# Fitting a nanobody to the strand edge of an ABM domain

An exposed β-strand poses a chemical problem: its backbone offers hydrogen bonds, but a partner must reach them while also accommodating the surrounding side chains. On this target, a bacterial ABM domain-containing protein, the strand from V87 to D92 lay beside greasy helical residues (L66, L74, F75) and a cluster of charges (K4, E59, R62, D92). Nothing was tested at the bench, and all structures and effects on binding were computed.

Target sequence: MVTKGLYVAFEAKPGLEGAVADFLKAGLSIVNKERDTTAWFALEMGPAKFGIFDVFEKEDGRDFHLNGDLAKLLFSRADELFSSPPVVQKLDVIASKLP

Starting nanobody: QVQLQESGGGLVQAGGSLRLSCAASGNISNILITGWYRQAPGKERELVASILMYGLTAYADSVKGRFTISRDNAKNTVYLQMNSLKPEDTAVYYCAASDIMRIGDPRLREEDVDYWGQGTQVTVSS

Folding the sequences together gives this model.
Amino acid sequence: MVTKGLYVAFEAKPGLEGAVADFLKAGLSIVNKERDTTAWFALEMGPAKFGIFDVFEKEDGRDFHLNGDLAKLLFSRADELFSSPPVVQKLDVIASKLP
Amino acid sequence: QVQLQESGGGLVQAGGSLRLSCAASGNISNILITGWYRQAPGKERELVASILMYGLTAYADSVKGRFTISRDNAKNTVYLQMNSLKPEDTAVYYCAASDIMRIGDPRLREEDVDYWGQGTQVTVSS
């Protein structure tokens, strides 16, 4: 049962929307190796707007993900790809349905 | 529900020191950034200092070199050590915290604040 969430929002620099989408799609292979990341979604949210929403059973899995390889890569490329600092929000999951 | 409780305010002579504490309780696992705001009478509220959960800090220019923000994770408490106090530091000091951070930016933005303390008065006499 998932209890913890993480939401990250990005805005791509003009002309880099495709590069951001490609970066997020490539991130799936990294996150598939994270046993404690229960579900992970890369999202298009409007013109130049993207997000990641993911959920975890426990705080430890969320903290592992925040310090993981995808997060490090995102941080290292943030100035290249995004118009402003990505916004990270920690969440409690109050209701969920997963397969 | 998160509660932030400030302590350590008071009256001090110019040149003196005070240490403010902000103890967090309740459902605090989502907090990503904590900081201190202050508001003097007739002035806008301003950020004094902030600290991300992993230690990166920011300070207002007016307090750099005199104030230090730190955290004790075991006590869920953030401290503001205020040295070389000036009459201009007289204000109500508010603890503030957020479940939001901005990657690479340790400044706590007022629009991001989710939780406010009740405030503690600091008065610096000449």
């Amino acid at each position: 049962m998932v209890t913890k969430g993480l939401y990250v929002a990005f805005e791509a620099k003009p002309g880099l929307e495709g590069a951001v989408a490609d970066f997020l799609k490539a991130g799936l292979s990294i996150v598939n190796k994270e046993r404690d990341t229960t579900a992970w979604f890369a999202l298009e949210m409007g013109p130049a707007k993207f997000g990641i929403f993911d959920v975890f059973e426990k705080e430890d899995g969320r903290d592992f993900h925040l310090n993981g390889d995808l997060a490090k890569l995102l941080f290292s490329r943030a100035d290249e790809l995004f118009s402003s600092p990505p916004v990270v929000q920690k969440l409690d999951v109050i209701a969920s349905k997963l397969p | 529900q998160v509660q932030l409780q400030e302590s350590g305010g008071g009256l001090v002579q110019a040149g003196g020191s005070l240490r403010l504490s902000c103890a967090a309780s309740g459902n605090i696992s989502n907090i990503l950034i904590t900081g201190w705001y202050r508001q003097a009478p007739g002035k806008e509220r301003e950020l004094v200092a902030s600290i991300l959960m992993y230690g990166l800090t920011a300070y207002a220019d007016s307090v750099k070199g005199r104030f230090t923000i730190s955290r004790d994770n075991a006590k869920n408490t953030v401290y503001l050590q205020m040295n070389s106090l000036k009459p201009e530091d007289t204000a109500v000091y508010y603890c503030a915290a957020s479940d939001i951070m901005r990657i690479g930016d340790p400044r706590l933005r007022e629009e991001d604040v989710d939780y406010w303390g009740q405030g503690t008065q600091v008065t610096v006499s000449s």

Numbering runs sequentially along each chain and follows no antibody scheme. At the start, the binder's CDR3 residues D99, M101 and I103 paired backbone to backbone with target K90, V88 and P86, while CDR1 met the charged cluster. Each step altered the best design so far and was compared with it.

## Step 1. M53I

The predicted call on M53I was no real effect on binding. Neither methionine nor the branched isoleucine touched the target steadily from this CDR2 position, so the swap had little to act on. M53 was retained.

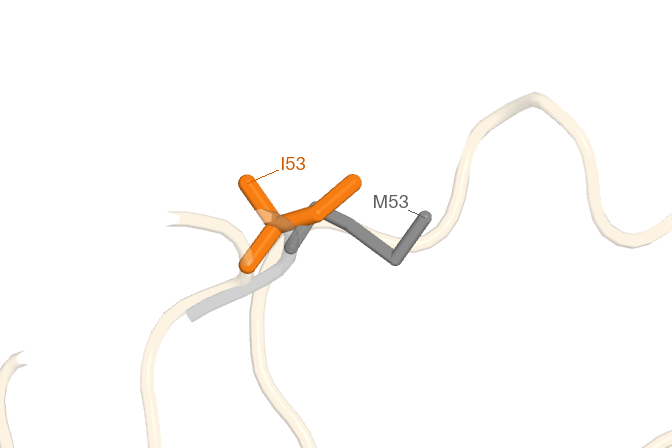
M53I, with the old side chain gray and the new one orange; target residues, blue in these close-ups, are too distant to appear here. These views use one predicted model apiece and draw its polar contacts as dashes; the description keeps to bonds found in a majority of the models.

## Step 2. L52D + M101F

Binding with L52D + M101F was predicted to improve, and the pair was carried forward. In CDR3, F101 kept methionine's backbone hydrogen bond and side-chain contact with target V88. CDR2 position 52 had no lasting contact as either residue. A rigid ring may suit valine's nonpolar surface, but the contacts did not explain the gain or show which change supplied it.

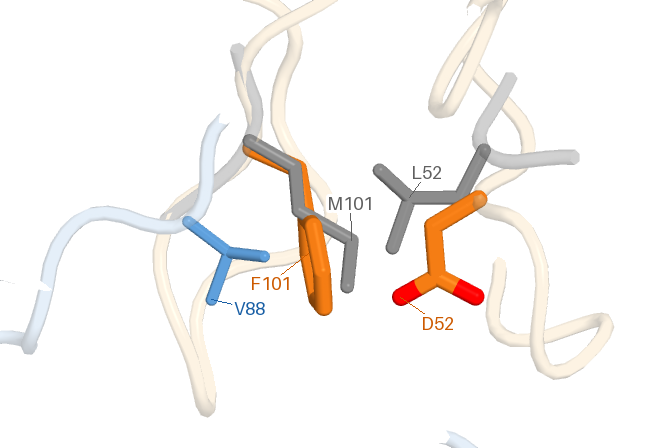
L52D + M101F, shown with target V88.

## Step 3. N30F + L56Y

Binding-wise, the N30F + L56Y variant was predicted to be about unchanged, and it was not adopted. In CDR1, F30 traded asparagine's hydrogen bonds to target R62 and D92 for packing along K90, L91 and D92. In CDR2, Y56 rested on target F75 as leucine had.

Binder N27 and S29 also lost their hydrogen bonds, while I100 gained contact with target V87 and F101 with F75. New packing may have offset the polar losses.

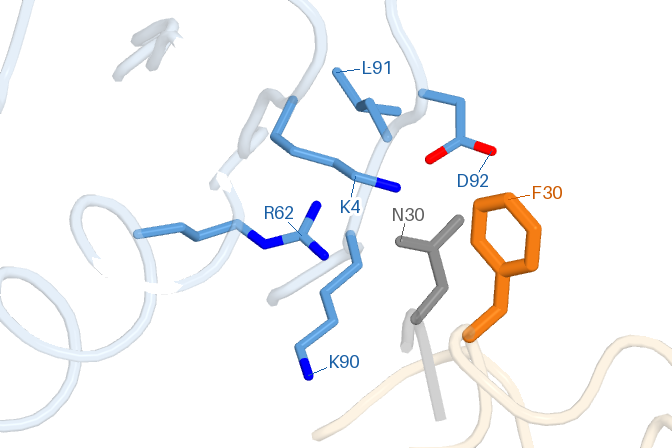
N30F, shown with target K4, R62, K90, L91 and D92.

## Step 4. S29R + F101Y

For S29R + F101Y, the prediction was reduced binding, and both changes were dropped. CDR1's S29 had hydrogen-bonded to target K4 and the backbone of K90. Arginine instead formed a salt bridge with target E59 but brought positive charge close to K4. Y101 kept the backbone bond to target V88 without packing against it.

The binder also lost the bonds from N27 to target D92 and from N30 to R62, along with L32's contact with Q89. Either change could have been responsible.

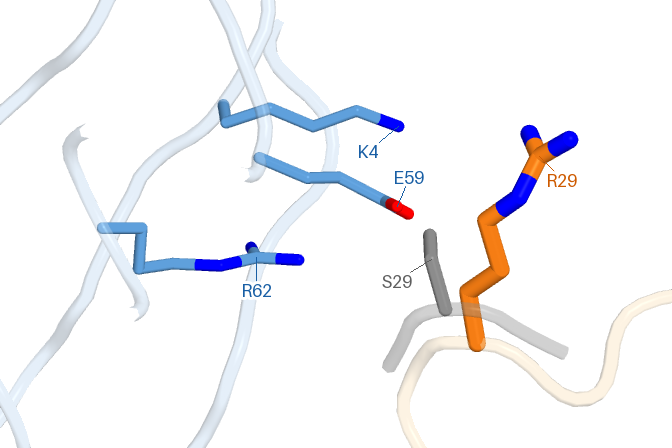
S29R, shown with target K4, E59 and R62.

## Step 5. Y54L

Binding with Y54L was predicted to worsen, so tyrosine stayed. From CDR2, Y54 had lain against target F75 and hydrogen-bonded to the backbone of L66. Leucine preserved the greasy contact, but its side chain cannot form hydrogen bonds, which probably accounted for the loss.

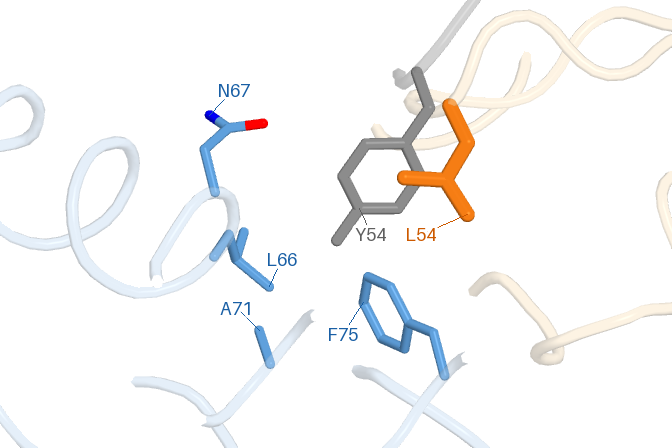
Y54L, shown with target L66, N67, A71 and F75.

## Step 6. L32W + R109W

In predicted binding, the L32W + R109W variant was severely impaired and was discarded. CDR1's L32 had sat against target V88, Q89 and K90; tryptophan reached L66 but left Q89. In CDR3, R109 had only grazed target P85, and W109 found no regular partner.

Binder F101 and R102 lost their packing on target V88 and V87. The bulky ring at 32 may have pushed CDR3 away from the strand, although R109W could have contributed.

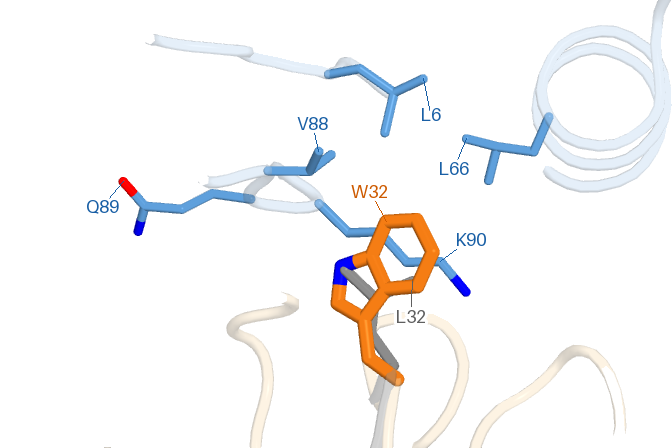
L32W, shown with target L6, L66, V88, Q89 and K90.

## Step 7. N27L

The predicted call on N27L was weaker binding, and it was rejected. The CDR1 asparagine had hydrogen-bonded to target D92, whereas leucine made no sustained contact. An amide suits a carboxylate better than a hydrocarbon does. That bond had vanished without net cost in step 3, however, so it may have been only part of the explanation.

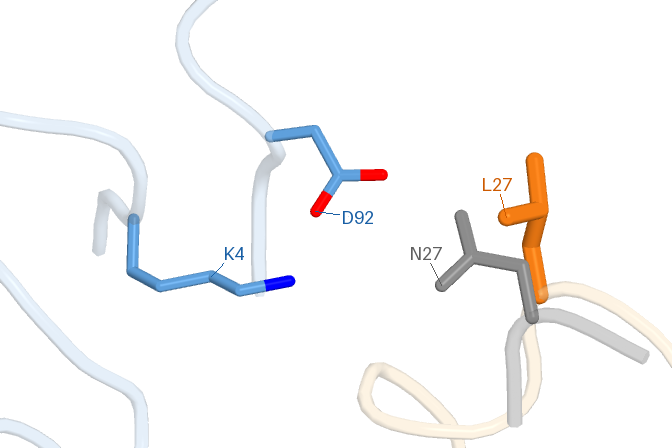
N27L, shown with target K4 and D92.

## Step 8. S29A

Binding with S29A was predicted to hold, and serine was left in place. Alanine gave up the hydrogen bond to target K4, kept the backbone bond to K90 and settled against E59. The serine hydroxyl therefore appeared dispensable.

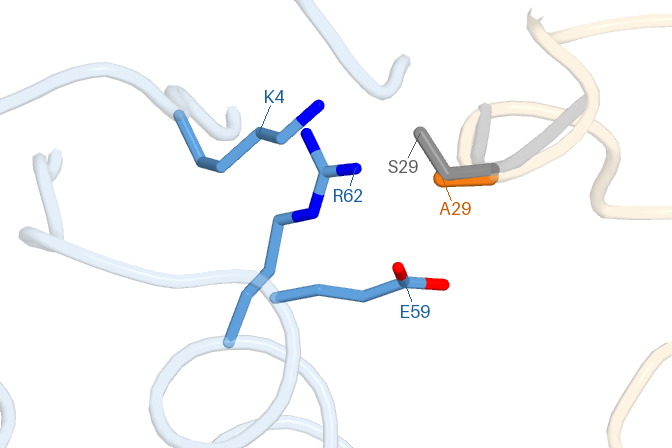
S29A, shown with target K4, E59 and R62.

## Step 9. L32F + Y54M

As for binding, the L32F + Y54M variant was predicted to be greatly impaired, and it was set aside. It could not be placed confidently on the target, so no new contacts could be read. Phenylalanine added bulk beside target V88 to K90, and methionine lacked the hydroxyl with which tyrosine could bond to target L66. Their effects could not be separated.

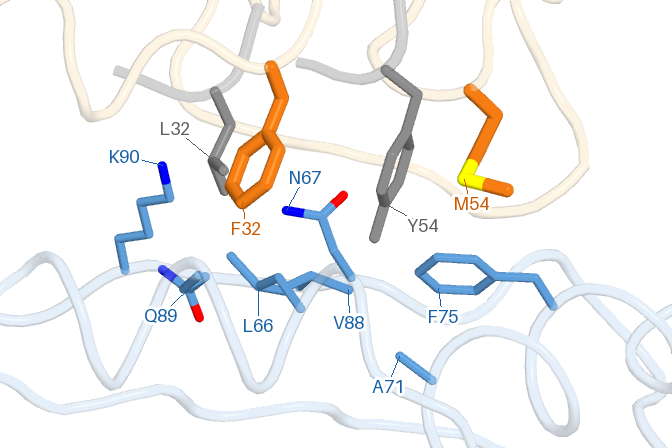
L32F + Y54M, shown with target L66, N67, A71, F75, V88, Q89 and K90.

## Step 10. I100T

For I100T, the prediction was enhanced binding, and this became the best design so far. In CDR3, isoleucine had packed against target Q89; threonine only brushed V87, V88 and Q89. No added bond explained the gain. Threonine keeps the β-branching that favors a strand, and its smaller, more polar side chain may have sat more comfortably beside glutamine.

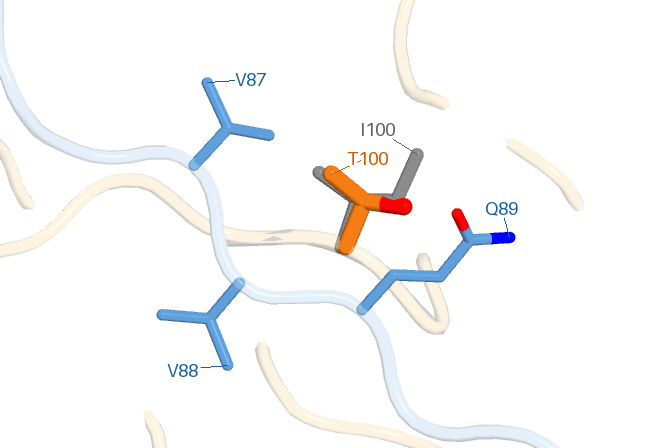
I100T, shown with target V87, V88 and Q89.

## Step 11. N27D + L32Y

Binding with N27D + L32Y was predicted to worsen sharply, and neither change was kept. The modelled complex was too uncertain to yield contacts. Aspartate put a negative charge where asparagine had bonded to target D92, and tyrosine put another ring beside target V88 to K90. Repulsion and crowding were both plausible causes.

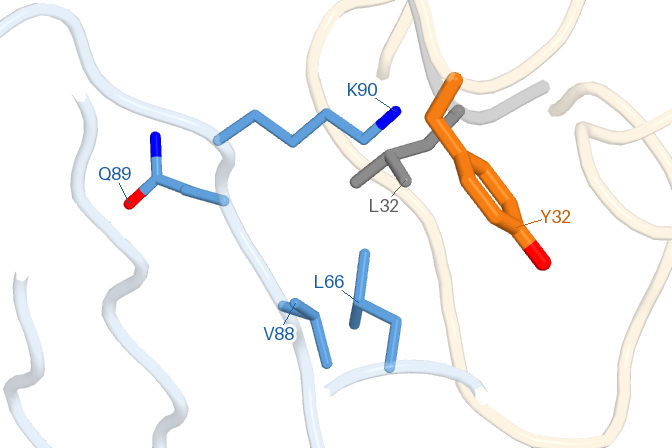
L32Y, shown with target L66, V88, Q89 and K90.

## Step 12. N30W + M53T

Binding-wise, the N30W + M53T variant was predicted to be badly impaired, and it went no further. Again no reliable arrangement emerged. Binder N30 had bonded to target R62 and D92, and M53 by now lay against target L66. Tryptophan may have been too large to replace the amide, or threonine too short to replace methionine.

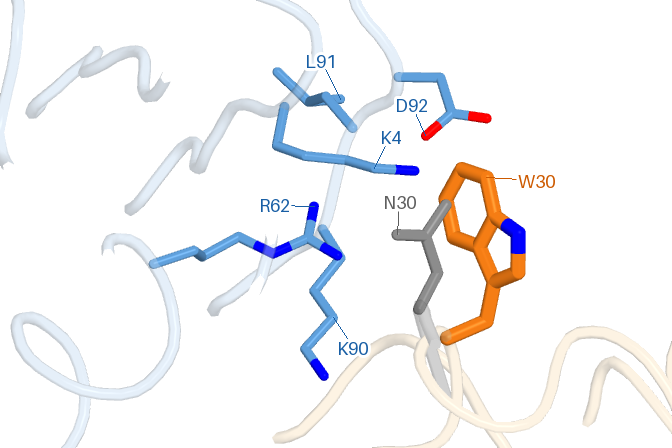
N30W, shown with target K4, R62, K90, L91 and D92.

## Step 13. L32A

The predicted call on L32A was stronger binding, and the change was carried forward. Alanine surrendered leucine's packing along target V88 to K90, keeping only a faint touch on K90. Other binder residues gained: S29 made a backbone hydrogen bond with target R62, N30 reached L91, and Y54 packed against L66.

Removing bulk apparently let the neighboring loops seat more closely. This reading also fitted the poor results of all the variants with a ring at 32, although each had carried a second change.

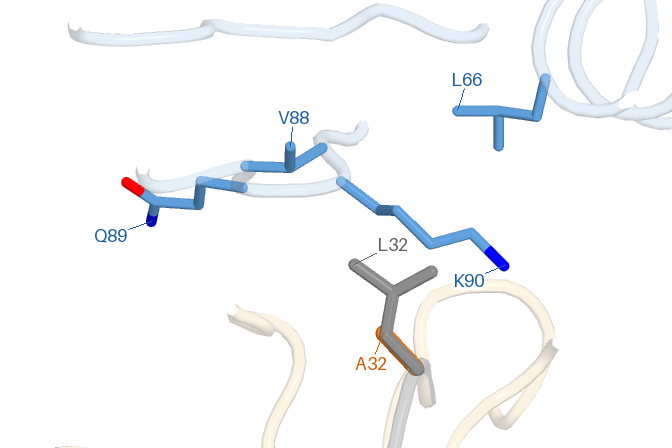
L32A, shown with target L66, V88, Q89 and K90.

## Step 14. N30F

Binding with N30F alone was predicted to worsen greatly, so asparagine stayed. The ring lay along target K90, L91 and D92, and binder M53 gained contact with K90, but the hydrogen bonds to R62 and D92 disappeared.

The same change had been tolerated in step 3, alongside L56Y and before I100T and L32A. Its cost thus seemed to depend on context: L56Y may have compensated, or the later interface may have relied more on the amide.

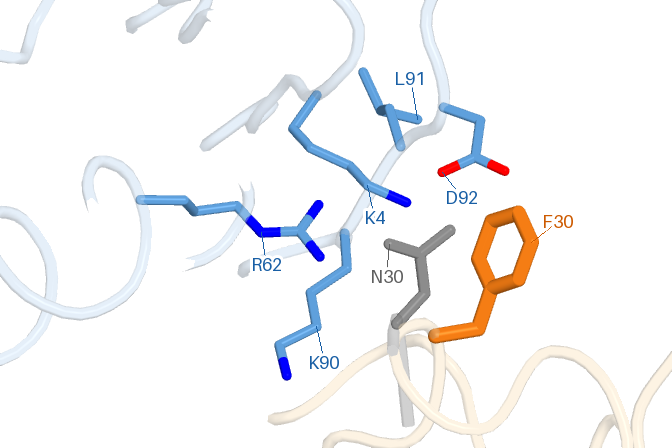
N30F, shown with target K4, R62, K90, L91 and D92.

## Step 15. I103M

In modelled binding, the I103M variant was essentially unchanged and was not taken up. Methionine lost contact with target V88 but kept the packing on L74, F75 and P86 and the backbone bond to P86. This nonpolar patch appeared to accept more than one shape from CDR3.

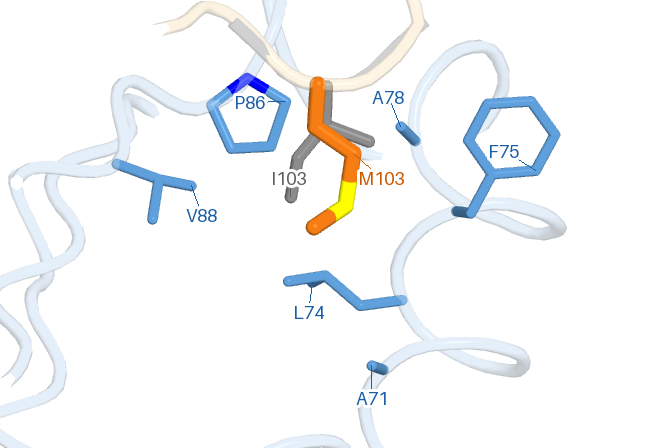
I103M, shown with target A71, L74, F75, A78, P86 and V88.

## Step 16. S29D + I103V

For S29D + I103V, the prediction was little effect on binding, and the best design so far stood. D29 kept the backbone bonds to target R62 and K90 and formed a salt bridge with K4, but sat near the like-charged E59, so attraction and repulsion may have cancelled.

The shorter V103 held on to target F75 and P86, including the backbone bond, while losing L74 and V88. Binder Y54 also lost its packing on target L66.

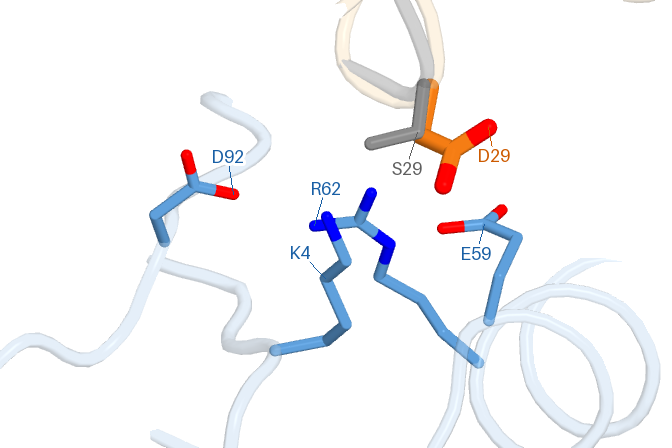
S29D, shown with target K4, E59, R62 and D92.

## Step 17. Y54L

Binding with Y54L was again predicted to worsen, and tyrosine was retained. Leucine still touched target F75 but lost both the hydrogen bond and the packing at L66. Binder M53 gained contact with target K90, while S29 left E59. The repeated result suggested that tyrosine's reach and hydroxyl mattered in both backgrounds.

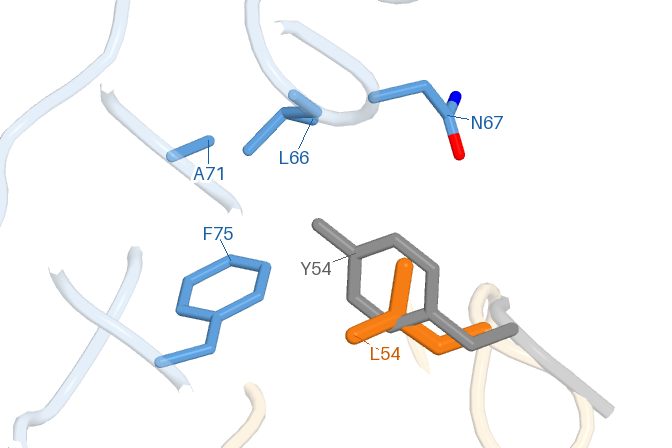
Y54L, shown with target L66, N67, A71 and F75.

## What the target wanted from a binder

The best design overall carried L32A + L52D + I100T + M101F. It was predicted to bind far better than the starting nanobody, with a confidently modelled interface.

Final sequence: QVQLQESGGGLVQAGGSLRLSCAASGNISNIAITGWYRQAPGKERELVASIDMYGLTAYADSVKGRFTISRDNAKNTVYLQMNSLKPEDTAVYYCAASDTFRIGDPRLREEDVDYWGQGTQVTVSS

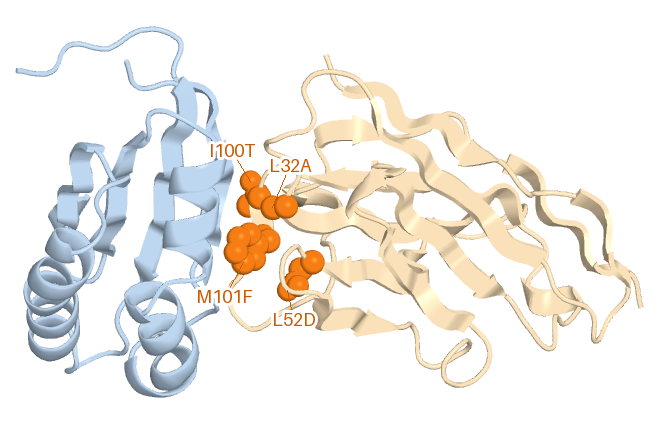
The whole final complex, with the target pale blue, the binder pale orange and the side chains that differ from the start as orange spheres.

The predictions favored a CDR3 paired with the target's strand, through the backbones of binder positions 99, 101 and 103. Phenylalanine at 101 covered target V88, though its benefit was never separated from L52D. Position 103 suited a nonpolar side chain against target F75 and P86, with some freedom of shape, while binder R102 and D105 added contacts with V87 and P85.

Around that pairing, the predictions favored asparagine at binder position 30, bonding to target R62 and D92, and tyrosine at 54, spanning L66 and F75. Asparagine was preferable to leucine at 27 when tried, although it was not among the final contacts. Position 29 tolerated small side chains, and neither charge brought a net gain in the variants that placed one between target K4 and E59.

Beside the strand, the predictions favored less bulk, with alanine at binder position 32 and threonine at 100. The changes to avoid were aromatic rings at 32 and purely nonpolar replacements for the hydrogen-bonding side chains at 27, 54 and, in the final setting, 30.